A histidine on a helix is the landmark of this binding site, which also takes in several leucines and a loop with accessible backbone groups. The target is a HEPN domain-containing protein from the TACK group, and the binder is a 77-residue minibinder.

Target sequence: MNSRKSQILLNEAKRDAEIGNFNKAASALYFCVRKELECVLLKLGLKIPRRDDKLANTLKHLGYPEESQKLLRLYELRKKADYSDESVSAIEVNEAVGIVETILEALKNIQSDT

Starting binder: GPKIDLSEEQLKAMEERVEAIFDAAEKYGIPDEEVVEIVANLLKDVEPEQVFPILLKAMKKGHPKLAAKVLNSMFFN

Computed backbone of the complex, before any changes:
Amino acid sequence: MNSRKSQILLNEAKRDAEIGNFNKAASALYFCVRKELECVLLKLGLKIPRRDDKLANTLKHLGYPEESQKLLRLYELRKKADYSDESVSAIEVNEAVGIVETILEALKNIQSDT
Amino acid sequence: GPKIDLSEEQLKAMEERVEAIFDAAEKYGIPDEEVVEIVANLLKDVEPEQVFPILLKAMKKGHPKLAAKVLNSMFFN
């Protein structure tokens, strides 16, 4: 079971995607995964890196190099949503939903193995 | 600097060595900072992809505090 906050963010992102709010959806999807990763690190007694590249490296070091690259992709989509002149597309949100589901499964596996 | 990938036999030996160091340190009351320095130096040239499983296994074997301190010292300072 993912944290309550991560599940709330995931549900909000899916609702925003349904009504065409793709920028909001992309941002919520990123923070869903970031919150869950932070919770996992806290449960392990580990400090939480402030930088996104260090968070992604942590996921790689935990045995999930593909998911680490996918986290960086989510971060790029969040930056596009929040700071660029272009909007995130429906296709990109659909990609991001799949990425989130993959990373959340990896995080569940980390918790069950420790 | 270059990191070393341990073989399967070396990895098992390192896991057992780290567990034994933590067991001895807790039994004899060795200060955590000394234990952390010893284990971090032991693992300093090992690929992070192998350091994390070694220390996560030590967590499962009853050393969650010491293993987390080593990881924090090596990767989250």

All structures and binding effects here come from computation, and none is an experimental observation.

At the start, binder helix 3 lays P48 and F52 against target H61, with L56, M59 and K60 extending the interface. Helix 4 sets A68, L71 and N72 along target loop G45–K47, and F76 follows in the binder's tail. Each mutant is made from and compared with the template, the best design so far. Residues belong to the binder unless marked as the target's.

K12→E, in helix 1, is predicted to bind much more weakly. K12 has no lasting target contact, yet the mutant cannot be placed reliably on the target. The contacts do not explain the cost of this charge reversal.

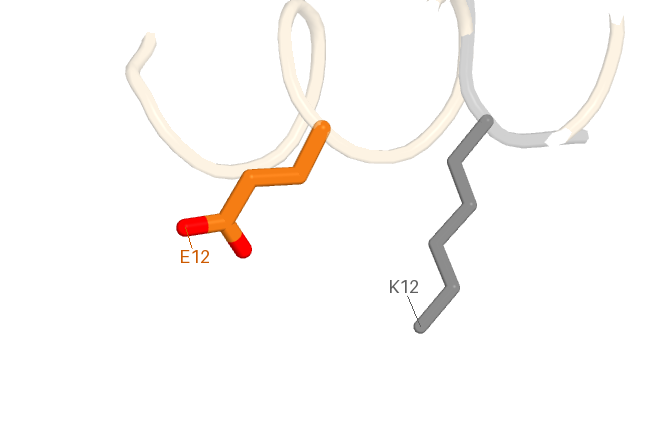
K12→E laid onto the template's pose, with the old side chain gray, the new one orange, and no target residue (blue elsewhere) near enough to draw. Each close-up shows one of several predicted models, with close polar atoms joined by dashes; some don't hold up in repeat predictions, and the text doesn't count them.

P48→N + F52→Y brings a large predicted loss. In the template, both residues rest on target H61 and F52 also meets target L62, whereas the mutant has no dependable binding position. Added polarity may suit this patch poorly, but neither edit is isolated.

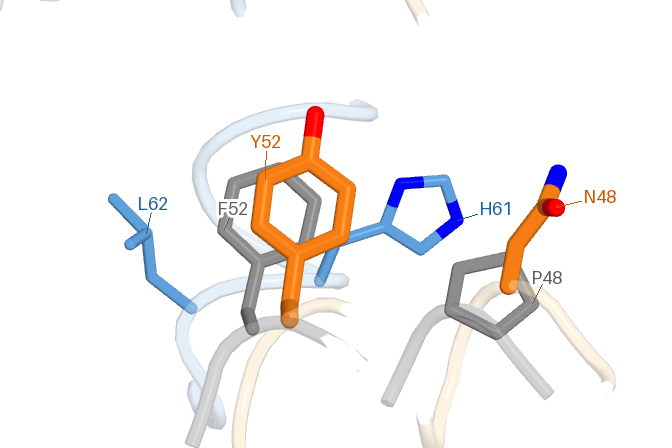
P48→N + F52→Y with target H61 and L62.

With E49→Q + L71→M, the modelled interaction gets much weaker. E49, in helix 3, grazes target K60 and H61, while Q49 holds no contact. M71 still meets target L46, but P48 leaves target H61 and L56 leaves target L44, suggesting that helix 3 sits differently.

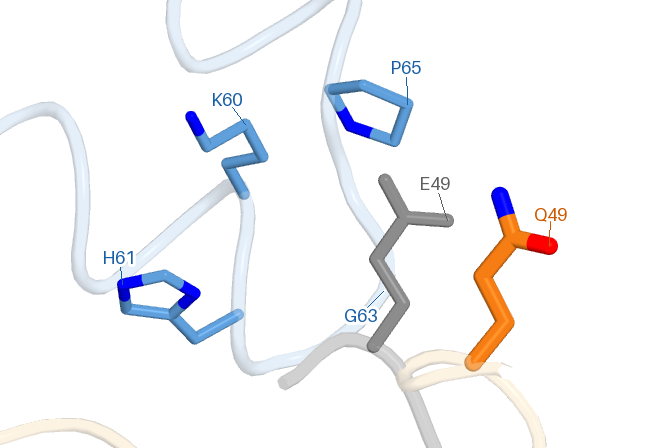
E49→Q with target K60, H61, G63 and P65.

P31→S + M59→Q + L66→K underperforms in silico. Positions 31, in a loop, and 66, in helix 4, stay off the interface. Position 59 trades packing against target L44 for a hydrogen bond to its backbone, and L56 loses target T114. The bond may not repay the lost packing, though the other edits could contribute.

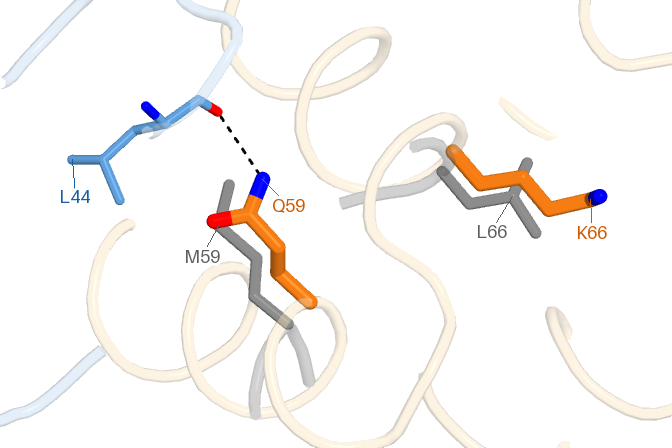
M59→Q + L66→K with target L44.

N72→F is predicted to be strongly deleterious. N72 hydrogen-bonds to the backbone of target G45 and K47 while lying against target L46 and K47. A phenyl ring is bulkier and cannot replace the amide's bonds, which probably explains why no convincing complex emerges.

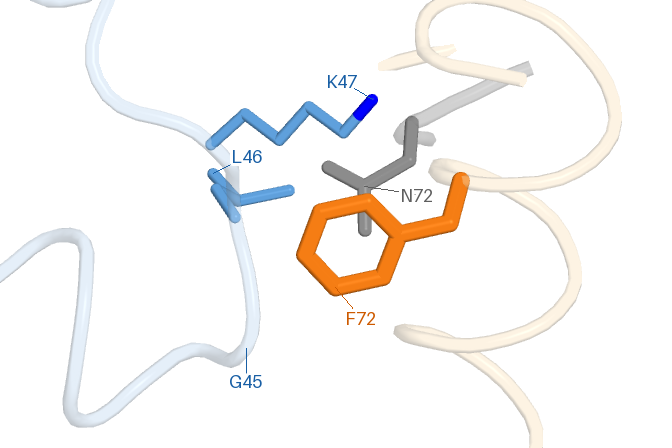
N72→F with target G45, L46 and K47.

P53→K is predicted to bind more tightly and becomes the template. Neither residue holds a target contact, and L56 even loses target T114, so contacts do not explain the gain. Proline lacks the backbone NH used in helical hydrogen bonds, and replacing it may steady helix 3 beside F52.

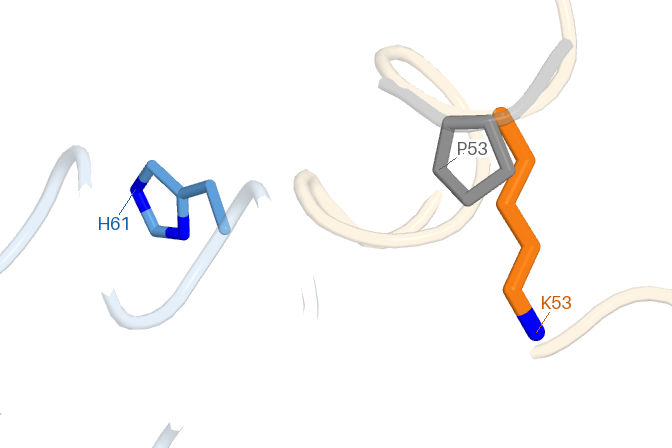
P53→K with target H61.

F52→L underperforms by a wide margin in silico. The ring lies against target H61 and L62, and with leucine the binder's placement becomes uncertain. Hydrophobicity alone seems insufficient here, perhaps because a broad, flat ring fits the histidine better than a branched chain does.

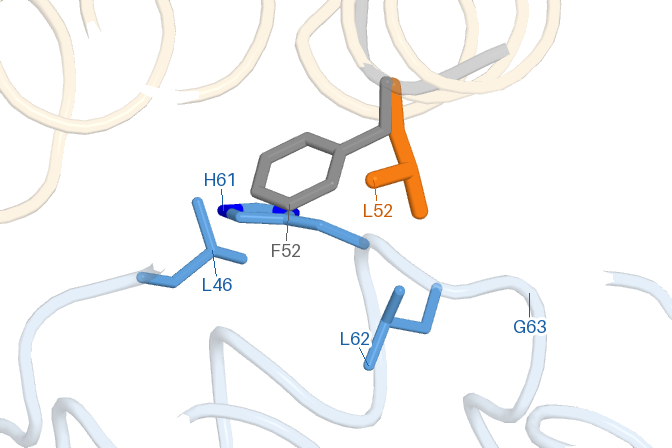
F52→L laid onto the template's pose, with target L46, H61, L62 and G63.

A68→G gives a predicted loss. The alanine methyl sits against target G45, whereas glycine only brushes target L46. Removing the methyl probably leaves a small gap and may also loosen helix 4.

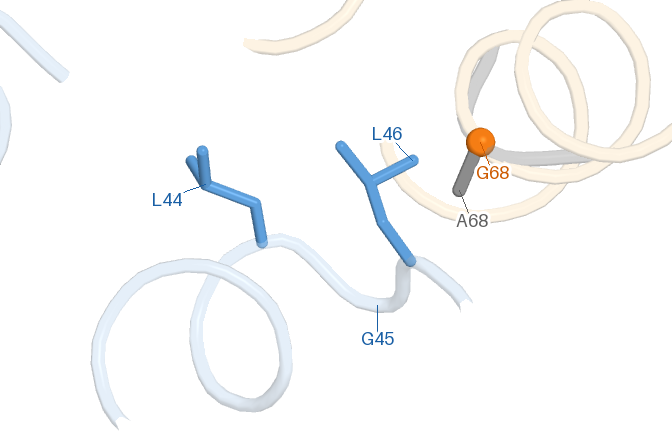
A68→G with target L44, G45 and L46.

A40→S is predicted to be neutral, and the template stays. This helix 2 position has no persistent target contact with either side chain, consistent with a small change away from the interface mattering little.

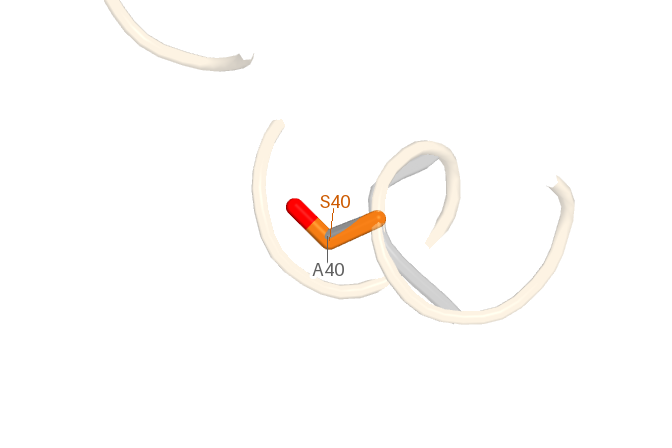
A40→S, with no target residue near enough to draw.

For M59→R + S73→K, the modelled interaction gets stronger, and both edits are kept. R59 retains the packing against target L44 and adds a hydrogen bond to the backbone of target K43. Arginine plausibly does both jobs through its long aliphatic stem and donor-rich tip. Position 73, in helix 4, stays off the target, but its share of the gain is unknown.

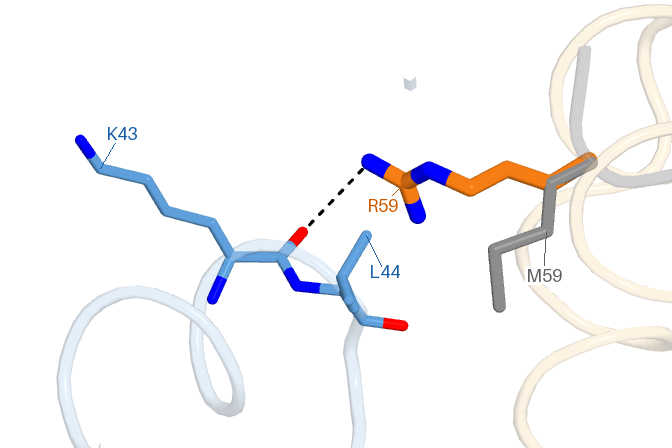
M59→R with target K43 and L44.

A68→G, repeated on this template, is predicted to bind far more weakly. Snug contact with target G45 gives way to glancing contact with target G45 and L46. Losses in two backgrounds suggest that this one methyl group matters.

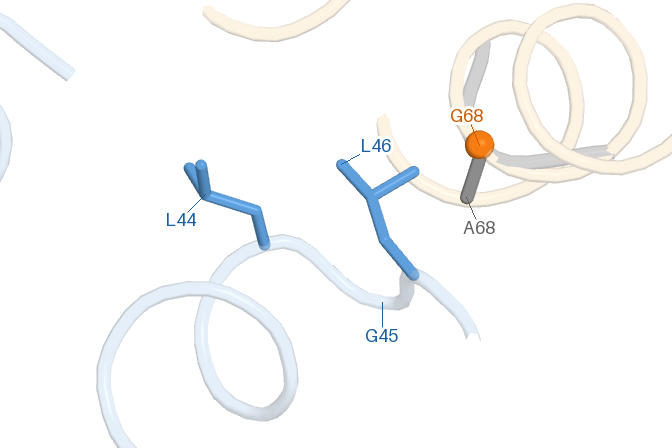
A68→G on the updated template, with target L44, G45 and L46.

E26→K + E47→A + K60→L outperforms the template in silico, and all three edits carry forward. Positions 26, in helix 1, and 47, in a loop, have no lasting target contact before or after. Position 60 exchanges a hydrogen bond to the backbone of target D113 for packing against target T114. Leucine may suit the threonine's methyl group, but the credit belongs to the set.

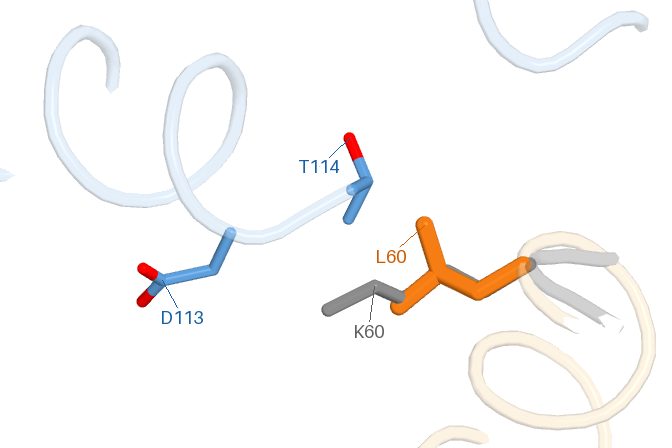
K60→L with target D113 and T114.

R59→Q produces a large predicted loss. Glutamine bonds to the backbone of target L44 but gives up both the packing there and the bond to target K43. As with the earlier glutamine, a hydrogen bond without packing appears to be a poor trade.

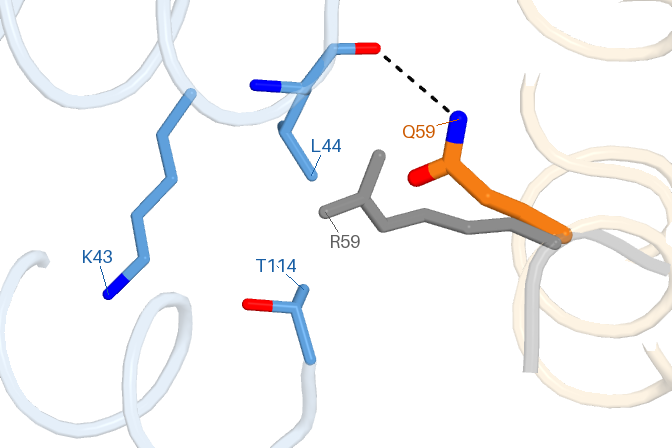
R59→Q with target K43, L44 and T114.

P48→Y + L56→F + L60→N makes the modelled interaction far weaker. In the template, P48 meets target H61, L56 touches target L44 and once again T114, and L60 also rests on target T114. The mutant finds no reliable placement. Crowding by two rings or loss of nonpolar contact at 60 could be responsible.

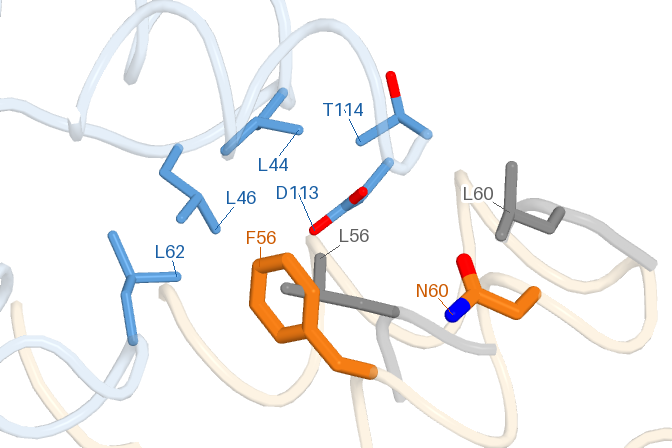
L56→F + L60→N with target L44, L46, L62, D113 and T114.

R59→Y is predicted to be highly deleterious. Like arginine, tyrosine bonds to the backbone of target K43 and leans on target L44, so the contacts leave the loss unexplained. Arginine's charge or flexibility may supply something that a rigid, neutral ring cannot.

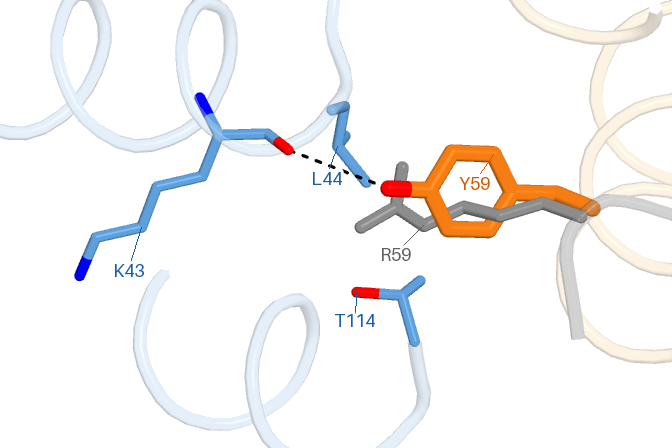
R59→Y with target K43, L44 and T114.

F52→I + A68→I underperforms severely in silico. The template's contacts with target H61, L62 and G45 give way to an ill-defined complex. Isoleucine removes the ring at 52, as leucine does, and may be too bulky at 68, though the two effects cannot be separated.

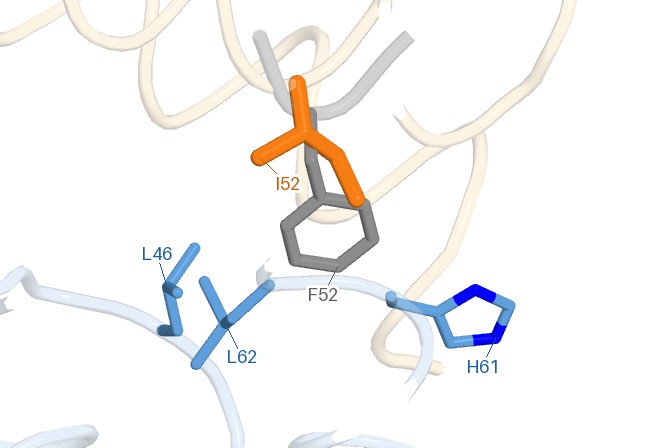
F52→I with target L46, H61 and L62.

E49→Q + F52→Y + F76→A is predicted to bind much more weakly. Q49 keeps the contact that E49 now makes with target G63 and adds target H61, while Y52 still meets target H61 and L62. F76, however, spans target L46, K47, P49 and T58, of which alanine reaches only K47, and F75 also loses target H61. Lost packing around the tail is a likely cause, although no mutant isolates it.

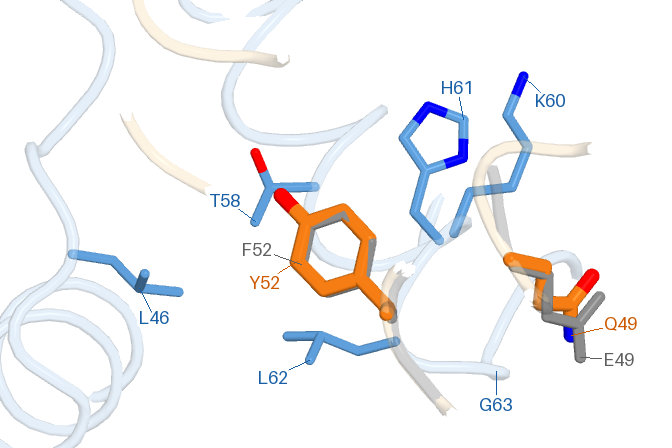
E49→Q + F52→Y with target L46, T58, K60, H61, L62 and G63.

The best design carries E26→K + E47→A + P53→K + M59→R + K60→L + S73→K. It is predicted to bind far more tightly than the starting binder, with a confidently modelled interface.

Final binder: GPKIDLSEEQLKAMEERVEAIFDAAKKYGIPDEEVVEIVANLLKDVAPEQVFKILLKARLKGHPKLAAKVLNKMFFN

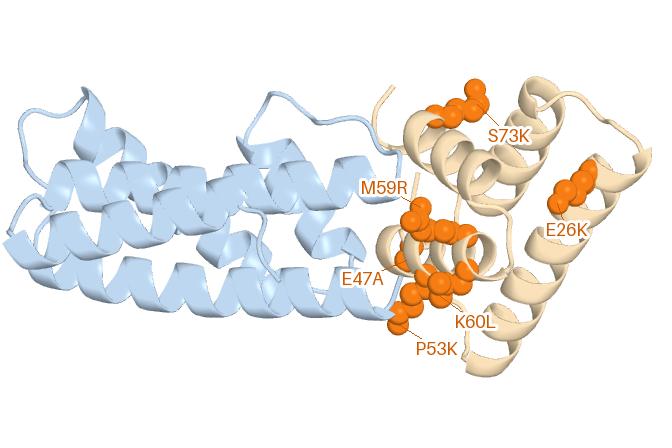
The final complex, with the target pale blue, the binder pale orange and side chains that differ from the start as orange spheres.

Against this target, the predictions favor close nonpolar packing combined with hydrogen bonds to exposed backbone. Single edits support phenylalanine at 52 against target H61 and L62, alanine at 68 against target G45, and asparagine at 72 bonding to the backbone of target G45 and K47. They also favor arginine over glutamine or tyrosine at 59, beside target K43 and L44, and lysine over proline at 53, within helix 3.

The evidence is less direct for P48 and F75 at target H61, L56 and L60 at target T114, L71 at target L46, and the broad footprint of F76, but the best design keeps all of them nonpolar. The predictions disfavor an aliphatic residue at 52, glycine at 68, a phenyl ring in place of the amide at 72, and a hydrogen bond at 59 that comes at the cost of packing.